The target is a peptidoglycan binding-like domain-containing protein from Chromatiaceae.

Target sequence: MSQLIRTGSNGALVRDLQSVINLVQRPAPTLTVDGIFGPKTYAAVITFQGRSALKADGLVGPLTSRALVGAVLSMALPQLRTQPR

Starting antibody Fv, numbered sequentially along each chain: VH: DVQLQESGPSLVKPSQTLSLTCSVTGDSVTSDLWSWIRKFPGNRLEYMGYVLYDVVTYYNPSLKSRISITRDTSKNQYYLDLNSVTTEDTATYYCANDVGSYWGQGTLVTVSA VL: DIVLTQSPATLSVTPGNSVSLSCRASQSVGILVHWYQQKSHESPRLLIKYASRLQSGIPSRFRGRGRGTRFRLSINSVETEDFGMYFCQQEMVTSVTFGGGTKLEIK

Structure prediction before any mutation:
Amino acid sequence: MSQLIRTGSNGALVRDLQSVINLVQRPAPTLTVDGIFGPKTYAAVITFQGRSALKADGLVGPLTSRALVGAVLSMALPQLRTQPR
Amino acid sequence: DVQLQESGPSLVKPSQTLSLTCSVTGDSVTSDLWSWIRKFPGNRLEYMGYVLYDVVTYYNPSLKSRISITRDTSKNQYYLDLNSVTTEDTATYYCANDVGSYWGQGTLVTVSA
Amino acid sequence: DIVLTQSPATLSVTPGNSVSLSCRASQSVGILVHWYQQKSHESPRLLIKYASRLQSGIPSRFRGRGRGTRFRLSINSVETEDFGMYFCQQEMVTSVTFGGGTKLEIK
Repeated sequence: MSQLIRTGSNGALVRDLQSVINLVQRPAPTLTVDGIFGPKTYAAVITFQGRSALKADGLVGPLTSRALVGAVLSMALPQLRTQPR
Repeated sequence: DVQLQESGPSLVKPSQTLSLTCSVTGDSVTSDLWSWIRKFPGNRLEYMGYVLYDVVTYYNPSLKSRISITRDTSKNQYYLDLNSVTTEDTATYYCANDVGSYWGQGTLVTVSA
Repeated sequence: DIVLTQSPATLSVTPGNSVSLSCRASQSVGILVHWYQQKSHESPRLLIKYASRLQSGIPSRFRGRGRGTRFRLSINSVETEDFGMYFCQQEMVTSVTFGGGTKLEIK
């Protein structure tokens, strides 16, 4: 079972989460990448979960992580689509 | 530079609604967590609630049936409404941002017949 | 609901001595604890955020430590301007509460 990242979590995984959210969701304001899962990180996670048709519970487990990876890949697709067919 | 200023009545009668305004300058009410906190006689602090963007609202469970925190982005203000007040709601009310980096000066509200 | 218990309720100290103030949470709050000082007739002042991060303009004699359920604020060589109320606060999204406070007073 992968560990859950949630309110109260801190460290490198939270920094990674904050960086990915800033990239794929662009919260306003942008999250401080401080490795601290507080209310602002929580708000950004539940916003992402809602957009991704996930349970908006603020818990970053396997499903939310997988959706975040998918969102990063979706950003790469527009770059590929700017090439001639 | 961020500044917060409370305004509203200093005296409210029991059973009425206490309504306060926090005016924010130097930052937007849409870009931070904005809270209401009160200090009772005897130096006890109570966190009343916050609003964060349009995504998360928190109300202290002891107040949840009586409290509402709202905002007006065009005026850059946010508000406290506390319904059905009693003399036990007499306190100094503060507005503050996330983590309490900035506080208003506080406004004393007395609930008295 | 997460209860913060601060102890002692009152702490009497002679200036120049060091003190340690306790804050205990009823359940884990990670490092989401902040410490405030409040002097008479003033708004609270943030001293330390996230358990151990000293705020700009706060003297280095203040130190915070802790994680989970146990937190402490230390003041090395207390100065006369340090007397007043001290509060811990936790900031979990579904619960935000203050401790009952510790009054730091001159012995």

All structures and binding effects here are computed, and none has been measured.

The first candidate combines VH S31M, Y50W and Y53G. In VH, S31 has no steady target contact, Y50 grazes target P39, and Y53 rests against target P29 and A43. According to the structural model, the combination decreases binding, so the starting design remains the baseline. VH W50 sits against P39, but M31 and G53 hold nothing, and VH L52 and V55 lose contacts. Removing the tyrosine ring plausibly costs packing, though the mutations aren't separated.

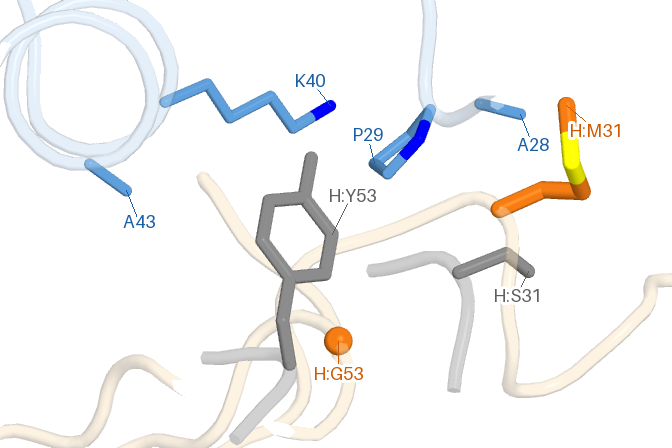
VH Y53G and S31M near target A28, P29, K40 and A43, with old side chains gray, new ones orange and target residues blue. Only one of the repeated predictions is pictured each time, with dashes for its possible hydrogen bonds; the discussion ignores those that don't recur across predictions.

Next is VH S31R alone, again replacing the serine that makes no steady contact. With this mutation, affinity for the target will probably increase, and it becomes the baseline. VH R31 reaches target P29. Arginine has a long hydrocarbon stem that can lie against a proline ring, so the gain likely comes from added packing.

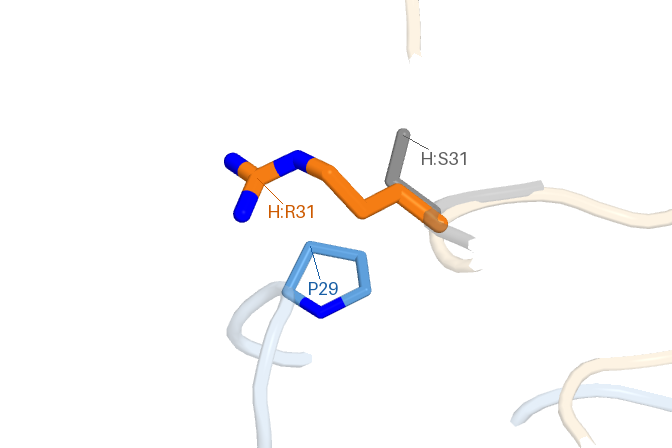
VH S31R beside target P29.

Now take VH V55N with VL L32Y and E91F. VH V55 touches target A43 and I46, VL L32 lies against target G8 and G38, and VL E91 meets target P39. What this trio is predicted to produce is much weaker binding, and it is dropped. The model cannot place the antibody reliably, leaving no contacts to interpret. A polar asparagine on a hydrophobic patch could be responsible, as could crowding by the new rings.

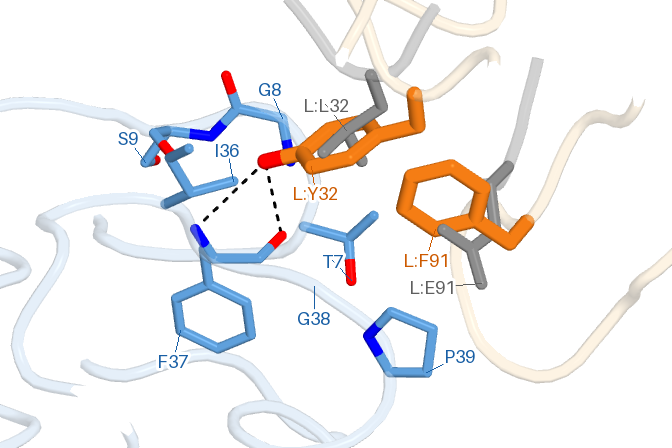
VL L32Y and E91F with target T7, G8, S9 and I36 through P39.

Another candidate joins VH S101E to VL I31K and T94D. Of the old residues, only VL I31 has steady contacts, with target N10 and I36. The structural model has this set increasing binding, so all three mutations enter the baseline. VL K31 keeps N10 and lets go of I36, while neither new acidic residue engages the target. Elsewhere, VL R53 gains a salt bridge to target D34, and VH D98 loses its packing against target K40 but keeps their salt bridge. The new charge pair may explain the gain, but no single mutation can take credit.

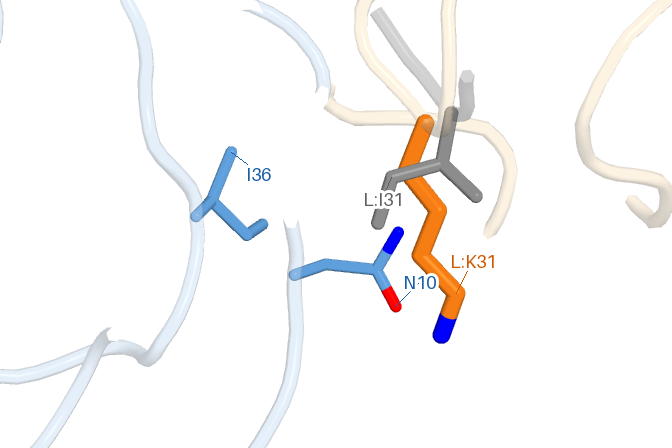
VL I31K beside target N10 and I36.

VH V55I enlarges the valine that lies against target A43 and I46. In the event of this swap, affinity will probably stay about where it is, so the baseline keeps valine. Isoleucine touches the same helix residues. Both side chains are branched and hydrophobic, and the extra carbon apparently fits without adding anything useful.

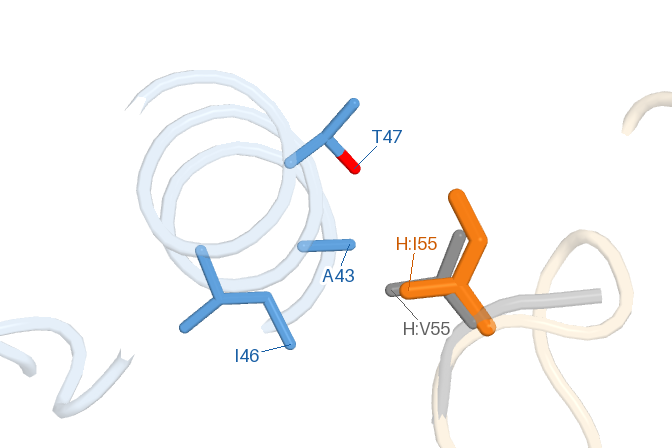
VH V55I with target A43, I46 and T47.

VL L32K replaces the leucine next to target G8 and G38. The predicted result is far weaker binding, and leucine stays. No dependable bound arrangement emerges. Glycines let a partner come right up to the backbone, and a lysine there may have to bury its charge with nothing to balance it.

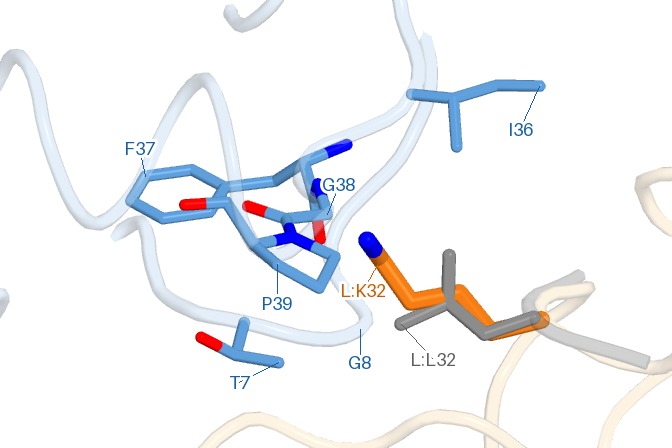
VL L32K laid onto the baseline's pose, with target T7, G8 and I36 through P39.

The next candidate carries VH V56L with VL K31Q and Y50I. Beforehand, VH V56 contacts target Y42 and A43, VL K31 contacts target N10, and VL Y50 contacts target I36. According to the model, these mutations sharply decrease binding, and none is kept. VH L56 retains only Y42, VL Q31 just brushes N10 and I36, and VL I50 still meets I36. VL M92 also loses target G8. The fit seems to loosen in several places, with no clear single culprit.

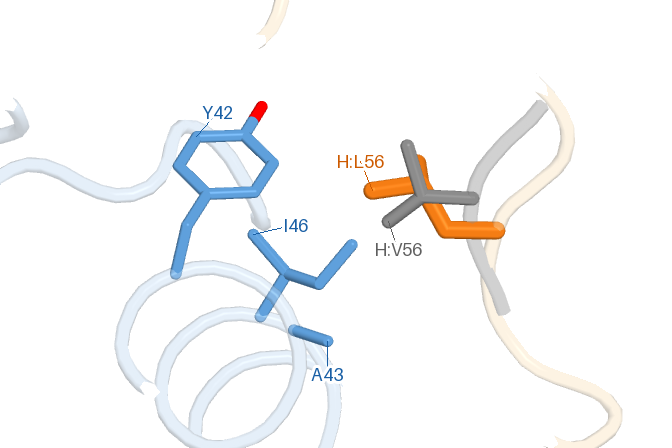
VH V56L with target Y42, A43 and I46.

VH L52Y changes a leucine nestled against target P39, K40 and A43, at the start of a helix. With tyrosine here, affinity will probably fall steeply, so the baseline is unchanged. The ring keeps K40 and A43 but misses P39. Although VH D98 regains packing against K40, VH V55 loses target A43 and I46, and VH V56 loses target Y42. The larger side chain likely props the rest of CDR-H2 away from the helix.

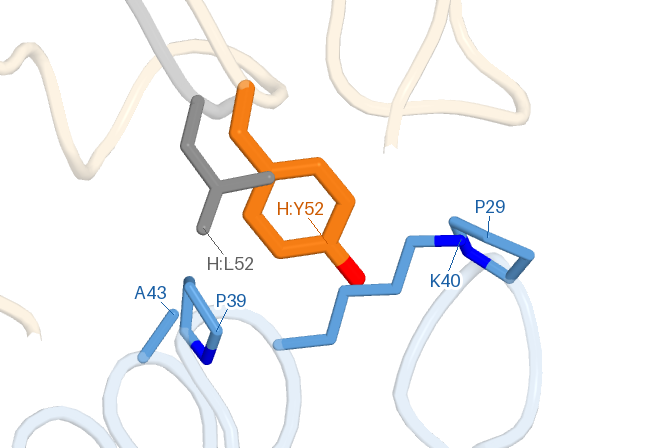
VH L52Y with target P29, P39, K40 and A43.

Then comes VH Y53Q with VL Y50W and V93L. In the baseline, VH Y53 touches target A43, VL Y50 touches target I36, and VL V93 sits among target T7, P39 and Y42. What the combination produces in the model is much weaker binding, and it is set aside. VH Q53 hardly reaches A43, VL W50 holds I36, and VL L93 loses P39. VL K31 picks up I36, but the hydrogen bond from VL R67 to target N10 disappears. Any of these losses could contribute.

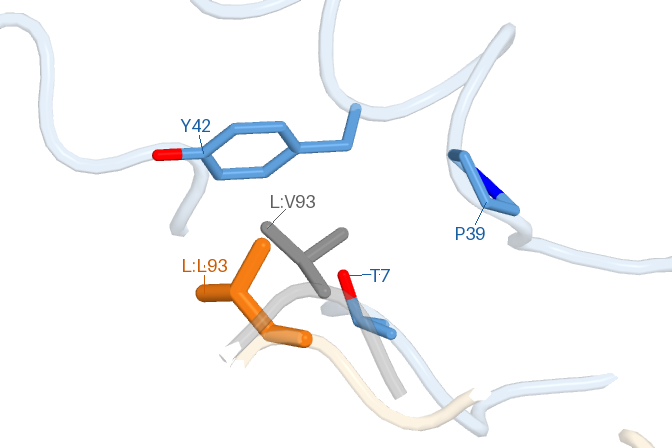
VL V93L with target T7, P39 and Y42.

VL L32V shortens the leucine that contacts target G8 and G38. The structural model shows a large decrease in binding, so leucine is retained. Valine leaves both glycines and only skims target I36 and F37. Taken with the lysine result, this suggests the site needs leucine's reach and shape as well as its nonpolar character.

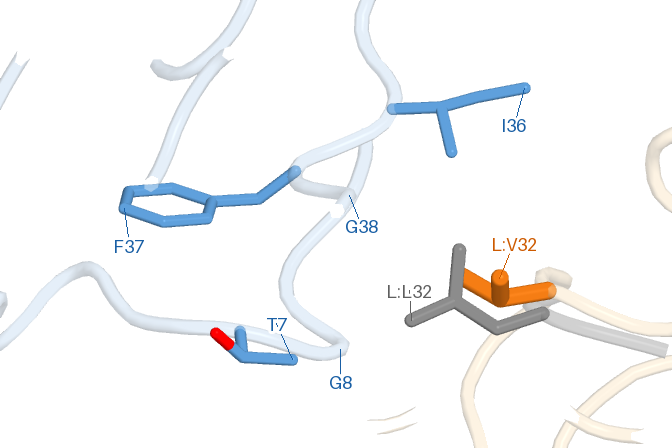
VL L32V with target T7, G8, I36, F37 and G38.

VH D98F replaces the CDR-H3 aspartate that forms a salt bridge with target K40. In that event, affinity will probably drop a long way, and the mutation is discarded. The model no longer settles on a trustworthy complex. Phenylalanine cannot pair with the lysine's charge and needs much more room, and either problem could account for the loss.

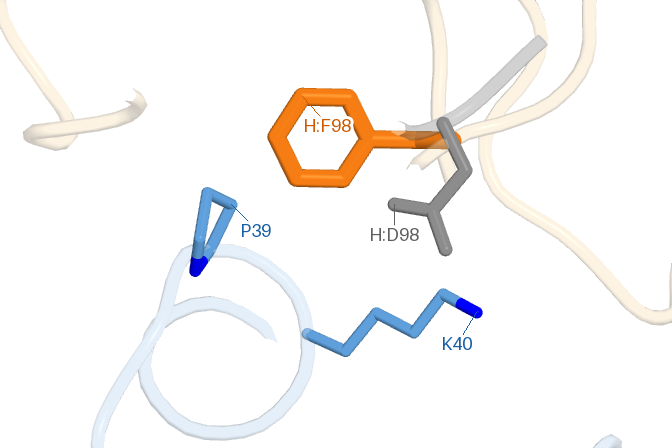
VH D98F beside target P39 and K40.

VL R53K alters the arginine that makes both a salt bridge and a backbone hydrogen bond with target D34. What it is expected to produce is essentially unaltered binding, and the baseline keeps arginine. Lysine makes only glancing contact with D34. Perhaps a nearby positive charge is enough, or perhaps that salt bridge matters less than the earlier triple mutation suggested.

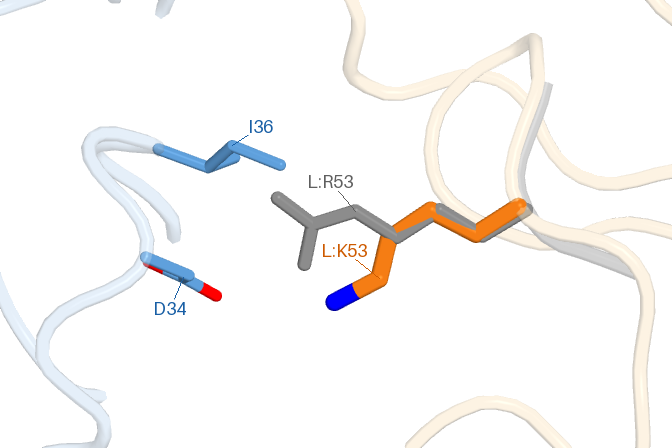
VL R53K beside target D34 and I36.

VL E91H changes the CDR-L3 glutamate lying against target P39. According to the model, it increases binding, and it joins the baseline. Histidine has only a light touch on P39, and VL L32 and M92 both lose target G8, so the contacts don't explain the gain. One possibility is that a mostly neutral side chain costs less to bury beside a proline than a carboxylate does.

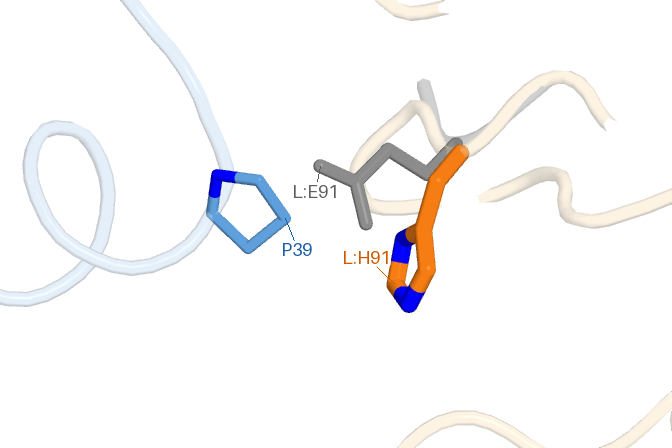
VL E91H beside target P39.

VH L52F swaps the leucine against target P39, K40 and A43 for phenylalanine. With this mutation, affinity will probably decrease sharply, and leucine stays. As with tyrosine, P39 is lost and VH V55 and V56 give up the same helix contacts. New contacts from VH L33 to target K40, and from VH Y53 to target T47 and the P27 backbone, don't compensate. Since phenylalanine has no hydroxyl, the ring itself is the likely problem in both variants.

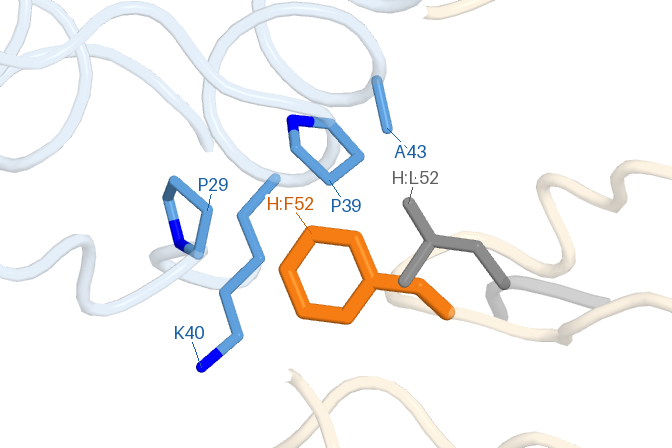
VH L52F with target P29, P39, K40 and A43.

VH L52N puts a polar residue of roughly leucine's shape against the same target P39, K40 and A43. What it produces, by prediction, is far weaker binding, and it is not adopted. The antibody's position on the target becomes uncertain. Together with the aromatic variants, this suggests the site needs both moderate size and a hydrophobic surface.

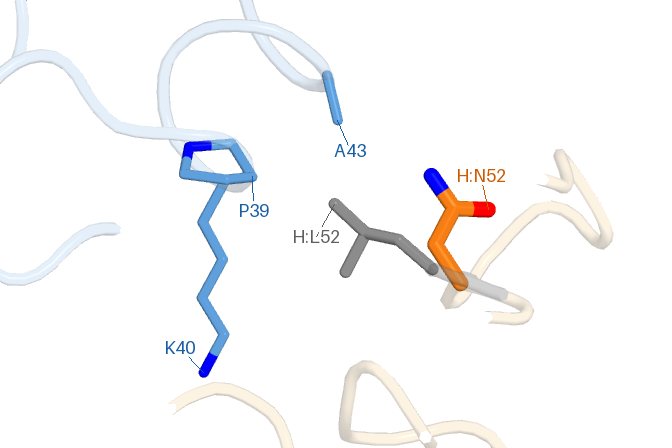
VH L52N laid onto the baseline's pose, with target P39, K40 and A43.

The best design overall carries VH S31R and S101E with VL I31K, E91H and T94D. It is predicted to bind far better than the start, with a confidently modelled interface.

Its sequence: VH: DVQLQESGPSLVKPSQTLSLTCSVTGDSVTRDLWSWIRKFPGNRLEYMGYVLYDVVTYYNPSLKSRISITRDTSKNQYYLDLNSVTTEDTATYYCANDVGEYWGQGTLVTVSA VL: DIVLTQSPATLSVTPGNSVSLSCRASQSVGKLVHWYQQKSHESPRLLIKYASRLQSGIPSRFRGRGRGTRFRLSINSVETEDFGMYFCQQHMVDSVTFGGGTKLEIK

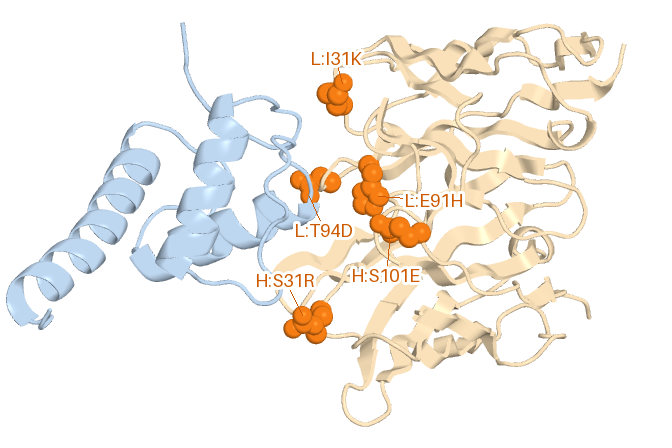
The whole final complex, target pale blue and binder pale orange, with side chains that differ from the start as orange spheres.

For this target, the predictions favor closely fitted aliphatic side chains on the helix beginning at P39 and its neighboring loops. Keep leucine at VH 52 against target P39, K40 and A43, and at VL 32 against target G38. Either valine or isoleucine suits VH 55. Keep aspartate at VH 98, which joins VH D32 in pairing with target K40. VH Y53 and V56 and VL Y50 and V93 also supply packing and look worth preserving, though they were changed only in combinations.

The predicted gains from single mutations come from arginine at VH 31, reaching target P29, and histidine in place of glutamate at VL 91. Near target D34, VL 53 accepts arginine or lysine, while VL K31 and R67 meet target N10. The predictions argue against aromatic or polar residues at VH 52, a charged or shorter residue at VL 32, and trading the acid at VH 98 for a hydrophobic ring.